# Side-chain replacements in a minibinder against an alkylhydroperoxidase

The target is an alkylhydroperoxidase from unclassified Gemmatimonadota.

Target sequence: MRYDAFRKRLVEAVLHAPGETPEALRRAVLDHGSTPPALASYVDTVKRHAYKVTDADIVSLQQAGQSDDTLFEITVAAAVGAALHRLDRGMAALRGEEPD

Starting binder: MEELLEEILEILAKIFKFRSKEISASSFSLLNQAFEAMAEFEGIDVKEVYKIFLKAAKKDNSEEAIKQAEKYIKENQ

The two are predicted to dock like this:
Amino acid sequence: MRYDAFRKRLVEAVLHAPGETPEALRRAVLDHGSTPPALASYVDTVKRHAYKVTDADIVSLQQAGQSDDTLFEITVAAAVGAALHRLDRGMAALRGEEPD
Amino acid sequence: MEELLEEILEILAKIFKFRSKEISASSFSLLNQAFEAMAEFEGIDVKEVYKIFLKAAKKDNSEEAIKQAEKYIKENQ
Repeated sequence: MRYDAFRKRLVEAVLHAPGETPEALRRAVLDHGSTPPALASYVDTVKRHAYKVTDADIVSLQQAGQSDDTLFEITVAAAVGAALHRLDRGMAALRGEEPD
Repeated sequence: MEELLEEILEILAKIFKFRSKEISASSFSLLNQAFEAMAEFEGIDVKEVYKIFLKAAKKDNSEEAIKQAEKYIKENQ
């Protein structure tokens, strides 16, 4: 399978799946765009240091008023965005698009 | 991608742990589409992605994630 087709399918699934979060927010999370302050630290942690996400992080977001579906949708978008960023860098290196 | 796949699946299992309600049909559809894409990229059956997810869910005692993964695996034998 070509990576470009895989990437497009995954991005479209994240952005256009029915849910509580608006597409503009999912796009911002996916693409490292500006996110609301209430979610910014969480999104950054998922994208940069996923293993550091704690039970307390999730509970704190719930206590601040984030719904279960919002948290799920934001987490998927952040995780997919991070994975695709890493894959984009890897694919560029394989194609010789990166300097030696 | 295998380490990134495991990281994603572990976070998702953890999210299920603290849900106060069952996952919605739209959220499950999103989950399934992501798993199918990951499986295709890895060159494995999507059922294998669900098995890895189940392992992460059991590690974290995420009862709803365990239930969803086991249901999928059973239904897609």

All structures and binding effects described here are predicted by computation, and none has been measured.

## 1. F18→E and S24→P

Replacing F18→E and S24→P in the starting binder is predicted to impair binding. Binder F18, at the end of helix 1, lies against target D55, I58 and V59, with a backbone hydrogen bond to Q62. The glutamate holds no lasting contact, and binder S20 loses its hydrogen bonds to target D68. Loop position 24 only grazes target D69 either way, so F18→E is the likelier cause. The starting design remains the running best.

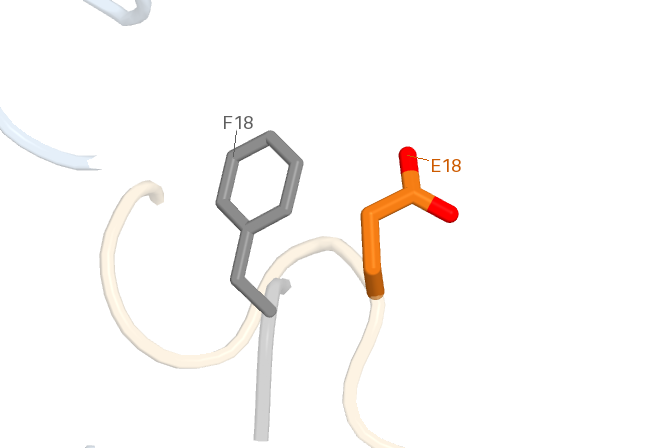
F18→E with the old binder overlaid on the new pose, the old side chain gray and the new one orange; target residues, blue in other close-ups, are too distant to appear. In every panel, a dashed line is a polar contact in that particular model; the text follows the consensus of the predictions, so the two can differ.

## 2. I23→Y and L30→F

The mutant with I23→Y and L30→F ranks worse and is dropped. In the binder's loop, Y23 reaches target F72, where isoleucine had no stable partner. On helix 2, F30 keeps leucine's contacts with target A17 and V76 and adds V14, R26, F72 and E73. However, binder I15 parts from target I58, and binder Q33 from target A13. The larger rings may disturb the fit nearby.

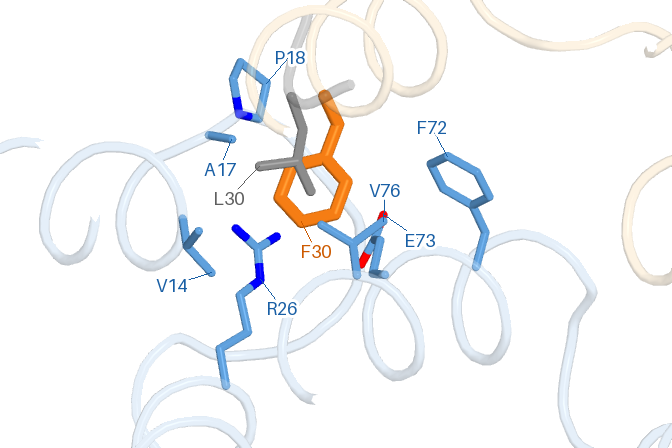
L30→F among target V14, A17, P18, R26, F72, E73 and V76.

## 3. F16→Y and E40→A

Together, F16→Y and E40→A leave predicted binding about the same. Either ring at position 16 of helix 1 meets target F72, while alanine on helix 2 gives up the salt bridge from binder E40 to target R9. That bridge appears dispensable, unless the replacements offset each other. Neither is kept.

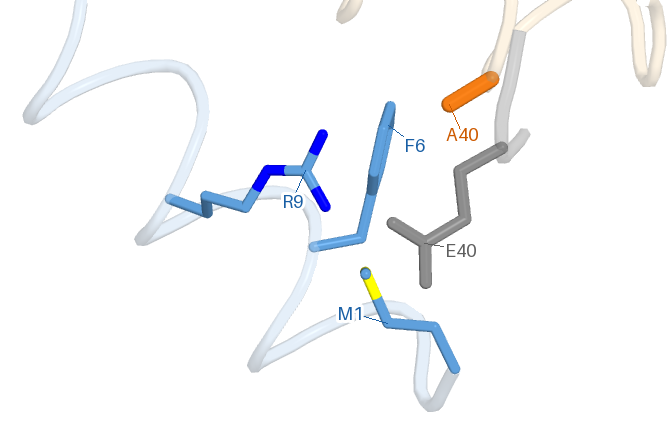
E40→A near target M1, F6 and R9.

## 4. S27→P and L30→I

The calculation disfavors S27→P with L30→I, both on helix 2, and the running best stands. Binder P27 stays against target F72 but loses serine's hydrogen bond to D69. Binder I30 retains target A17 and V76 and adds E73. The missing bond could matter, as could helix strain from proline or a β-branched residue, but the pair does not separate these causes.

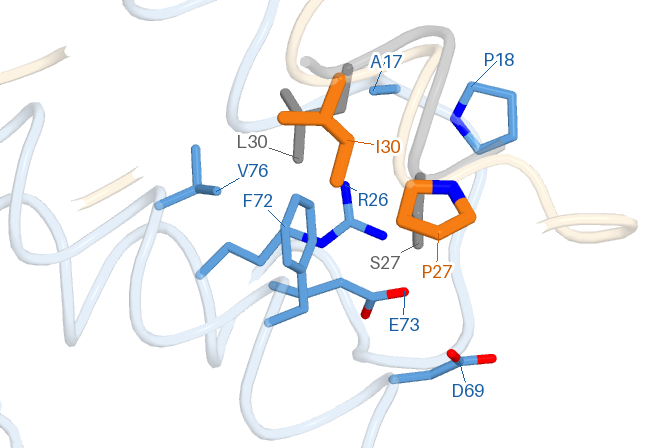
S27→P and L30→I with target A17, P18, R26, D69, F72, E73 and V76.

## 5. A37→G and F41→H

With A37→G and F41→H on helix 2, the ranking is essentially unchanged. Lacking alanine's methyl group, binder G37 only brushes target F6 and L10. Binder H41 touches target F6 and L87, as phenylalanine does. This end of the helix seems tolerant, but neither replacement is carried forward.

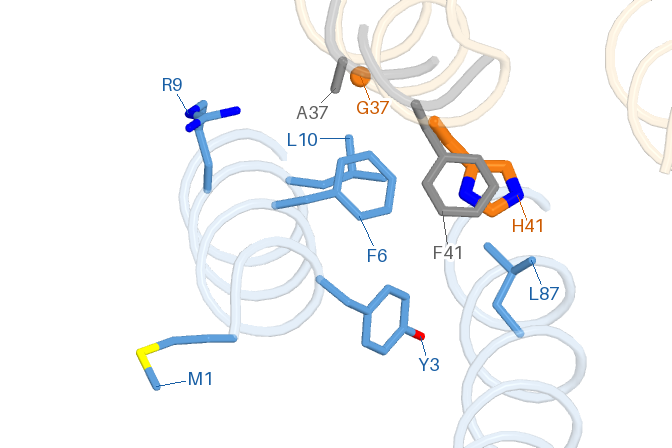
A37→G and F41→H near target Y3, F6, R9, L10 and L87.

## 6. F41→H

F41→H alone also ranks level with the running best. Here the histidine keeps target F6 but loses L87, and binder E36 gains a salt bridge to target R9. A strongly hydrophobic ring appears unnecessary at this position. F41 stays.

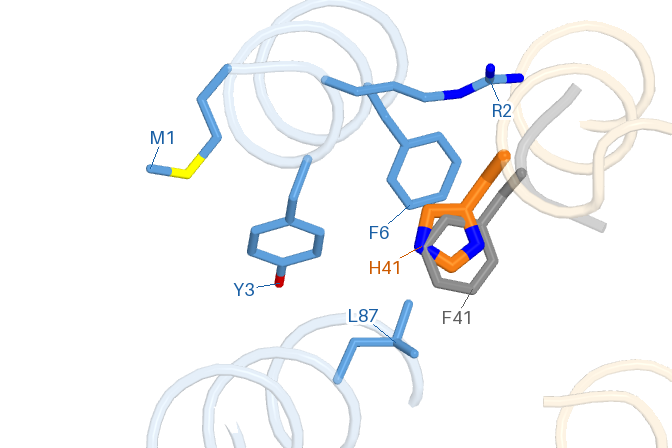
F41→H beside target M1, R2, Y3, F6 and L87.

## 7. F18→G and R19→Q

The mutant carrying F18→G and R19→Q is less likely to bind, by the model, and is set aside. Glycine preserves the backbone hydrogen bond to target Q62 but has no side chain to cover D55, I58 and V59. In the loop, glutamine still touches target D68, yet loses arginine's hydrogen bond to that backbone and its salt bridge to D69. The bonds from binder K14 to target D55 and binder S20 to target D68 also disappear. Either replacement could be responsible.

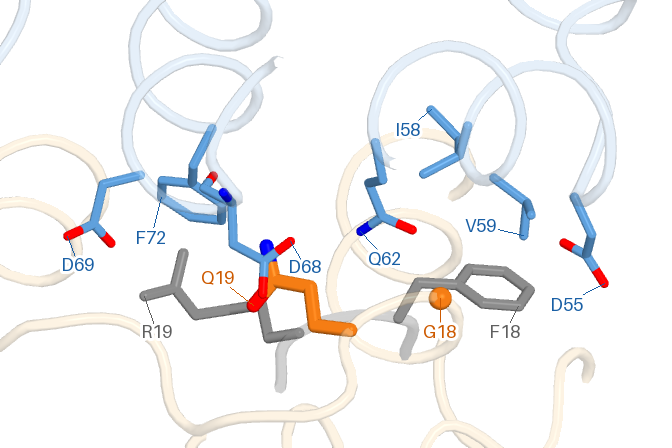
F18→G and R19→Q with target D55, I58, V59, Q62, D68 and D69.

## 8. I23→V and F41→Y

Combining I23→V with F41→Y makes no clear difference to predicted binding. Loop position 23 still has no lasting partner, and binder Y41 trades target L87 for Y3 while keeping F6. Several helix 1 contacts rearrange at no evident net cost. The running best is retained.

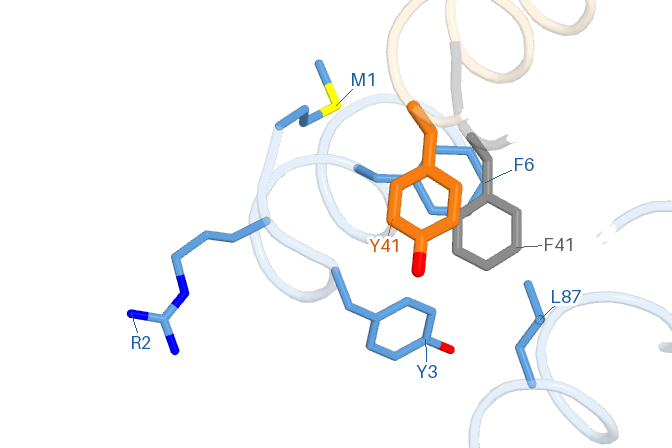
F41→Y beside target M1, R2, Y3, F6 and L87.

## 9. F18→L

F18→L is neither favored nor disfavored by the calculation, and is not adopted. Leucine covers the same target residues, D55, I58 and V59, and the backbone hydrogen bond to Q62 persists. This suggests that the site needs hydrophobic bulk, aromatic or not.

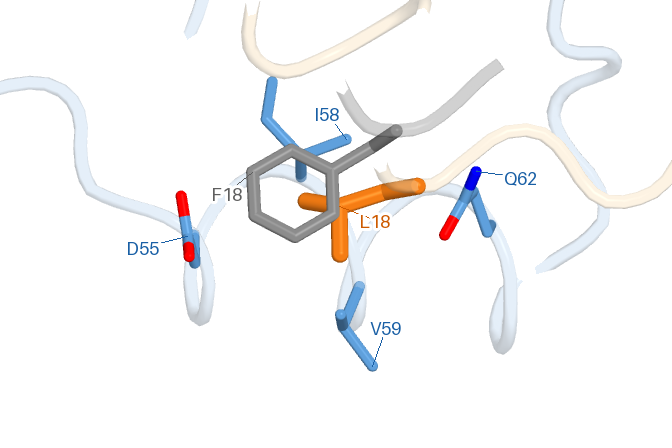
F18→L against target D55, I58, V59 and Q62.

## 10. L4→V and S27→Q

The pair L4→V and S27→Q is predicted to improve binding and becomes the running best. On helix 1, valine meets target A83 and R86, as leucine does. On helix 2, glutamine preserves serine's hydrogen bond to target D69 and its contact with F72. Binder I8 gains target A83 and binder L12 gains target V76, but both contacts also appear in mutants that rank no better. The contacts therefore do not explain the gain, and neither replacement can be credited alone.

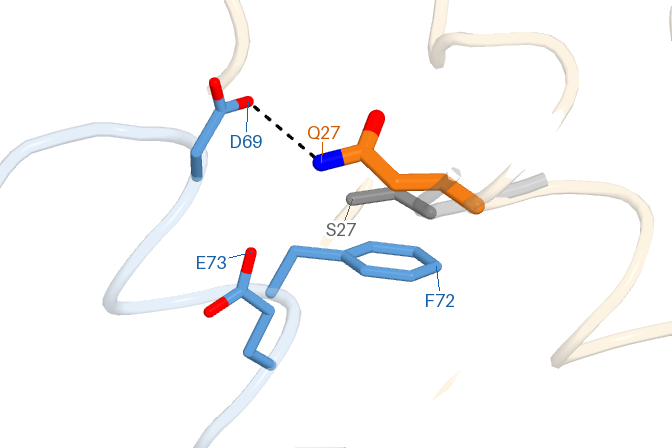
S27→Q with target D69, F72 and E73.

## 11. F18→E

F18→E, made alone on the new running best, ranks worse. Glutamate still touches target D55 and I58 and keeps the backbone bond to Q62, but it loses V59 and brings its negative charge close to D55. Repulsion and poorer hydrophobic coverage are plausible causes, consistent with leucine being tolerated here. Binder F18 is kept.

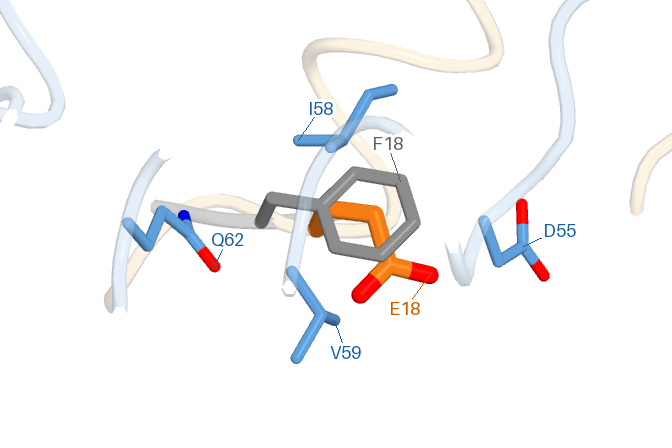
F18→E next to target D55, I58, V59 and Q62.

## 12. M38→I

M38→I on helix 2 is favored by the calculation and joins the running best. Methionine only skims target F6, and isoleucine only skims A83, so direct contact explains little. Elsewhere, binder K21 gains a salt bridge to target D69 and binder S26 a hydrogen bond to the backbone of target P18, while binder S20 loses a hydrogen bond to target D68. The replacement may act indirectly, by adjusting how the helix sits.

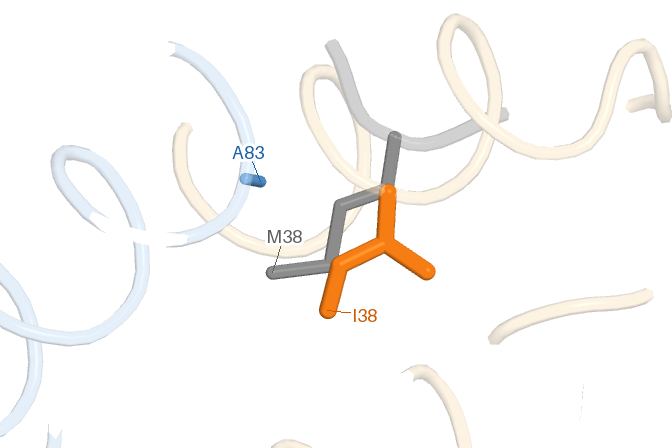
M38→I near target A83, with the old binder overlaid on the new pose.

## 13. S26→L

S26→L, at the start of helix 2, is predicted to impair binding. Leucine still rests against target P18 but lacks a hydroxyl, and the hydrogen bond to that residue's backbone is lost. This probably accounts for the drop, even though binder S20 regains its bond to target D68. Serine stays.

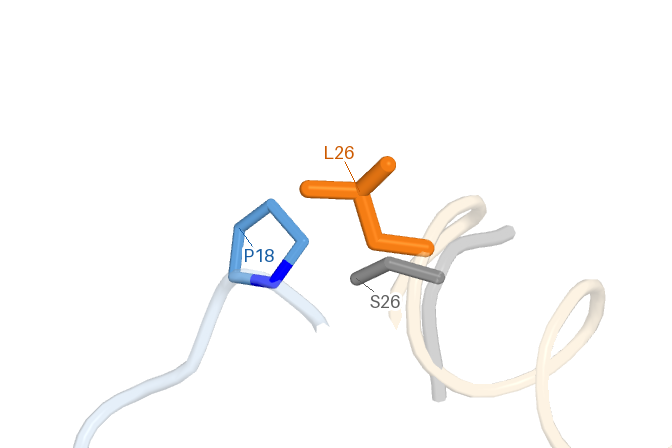
S26→L beside target P18.

## 14. I15→A

With I15→A, the design ranks far worse and is discarded. Binder I15 projects from helix 1 into a hydrophobic patch formed by target I58, L71 and F72. Alanine loses these partners and touches only T75, while binder K14 also loses target I58. The large penalty suggests that the short side chain leaves a gap at the heart of the interface.

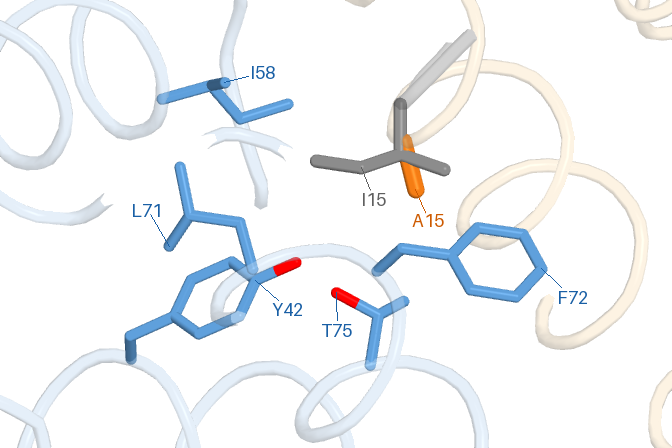
I15→A among target Y42, I58, L71, F72 and T75.

## 15. F16→L

The F16→L mutant is about as likely to bind as the running best, by the model. Leucine maintains the contact with target F72, although the binder shifts: its V4 gains target A83 and L87, for example, while its I11 loses target V46. A ring seems optional at position 16, but the replacement is not carried forward.

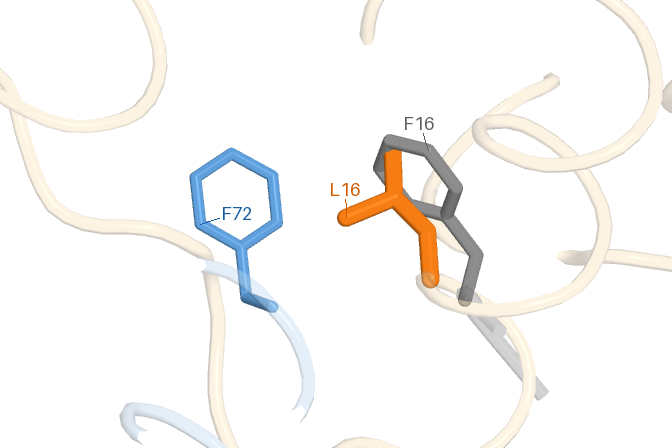
F16→L against target F72.

## 16. Q33→S

Q33→S on helix 2 ranks better and is kept. Glutamine touches target L10, A13 and V14, whereas serine touches only L10. Along the same helix, binder Q27 gains a hydrogen bond to target E73, and binder E36 gains a salt bridge to target R9 and a contact with L10. The smaller side chain may let the helix settle so that these neighbors reach their partners.

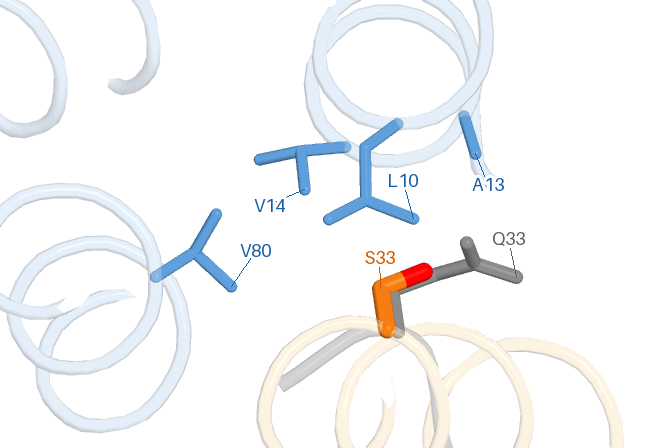
Q33→S with target L10, A13, V14 and V80.

## The final design and what the target wants

The overall best carries L4→V, S27→Q, Q33→S and M38→I. It ranks far better than the starting binder, and its interface is predicted with confidence.

Final sequence: MEEVLEEILEILAKIFKFRSKEISASQFSLLNSAFEAIAEFEGIDVKEVYKIFLKAAKKDNSEEAIKQAEKYIKENQ

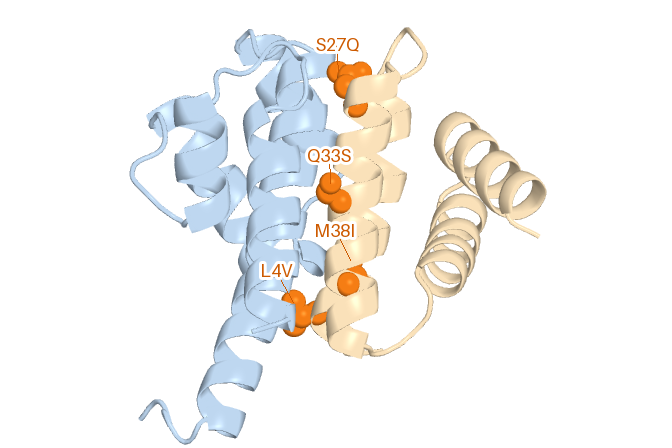
The final complex, with the target pale blue, the binder pale orange and the side chains that differ from the start as orange spheres.

The predictions favor a hydrophobic face on binder helix 1 against target I58, V59, F72, T75 and A79. Position 15 appears to need a substantial nonpolar side chain such as isoleucine. Position 18 accepts phenylalanine or leucine, and position 16 accepts either, as well as tyrosine in the pair tested. In the modelled complex, basic residues border this face: binder K14 and K17 pair with target D55, and binder R19 and K21 with target D69, although none is tested alone.

On helix 2, the calculation favors serine at 26 to hydrogen-bond with the backbone of target P18, a small serine at 33, and isoleucine at 38. Glutamine at 27, which reaches target D69 and E73, is favored in combination with valine at 4. Binder positions 37, 40 and 41 tolerate the replacements tried.

The predictions argue most strongly against shrinking binder I15, and also against an acidic residue at 18 beside target D55 or leucine in place of S26. Disfavored as pairs are glycine at 18 with glutamine at 19, aromatic rings at 23 and 30, and proline at 27 with isoleucine at 30.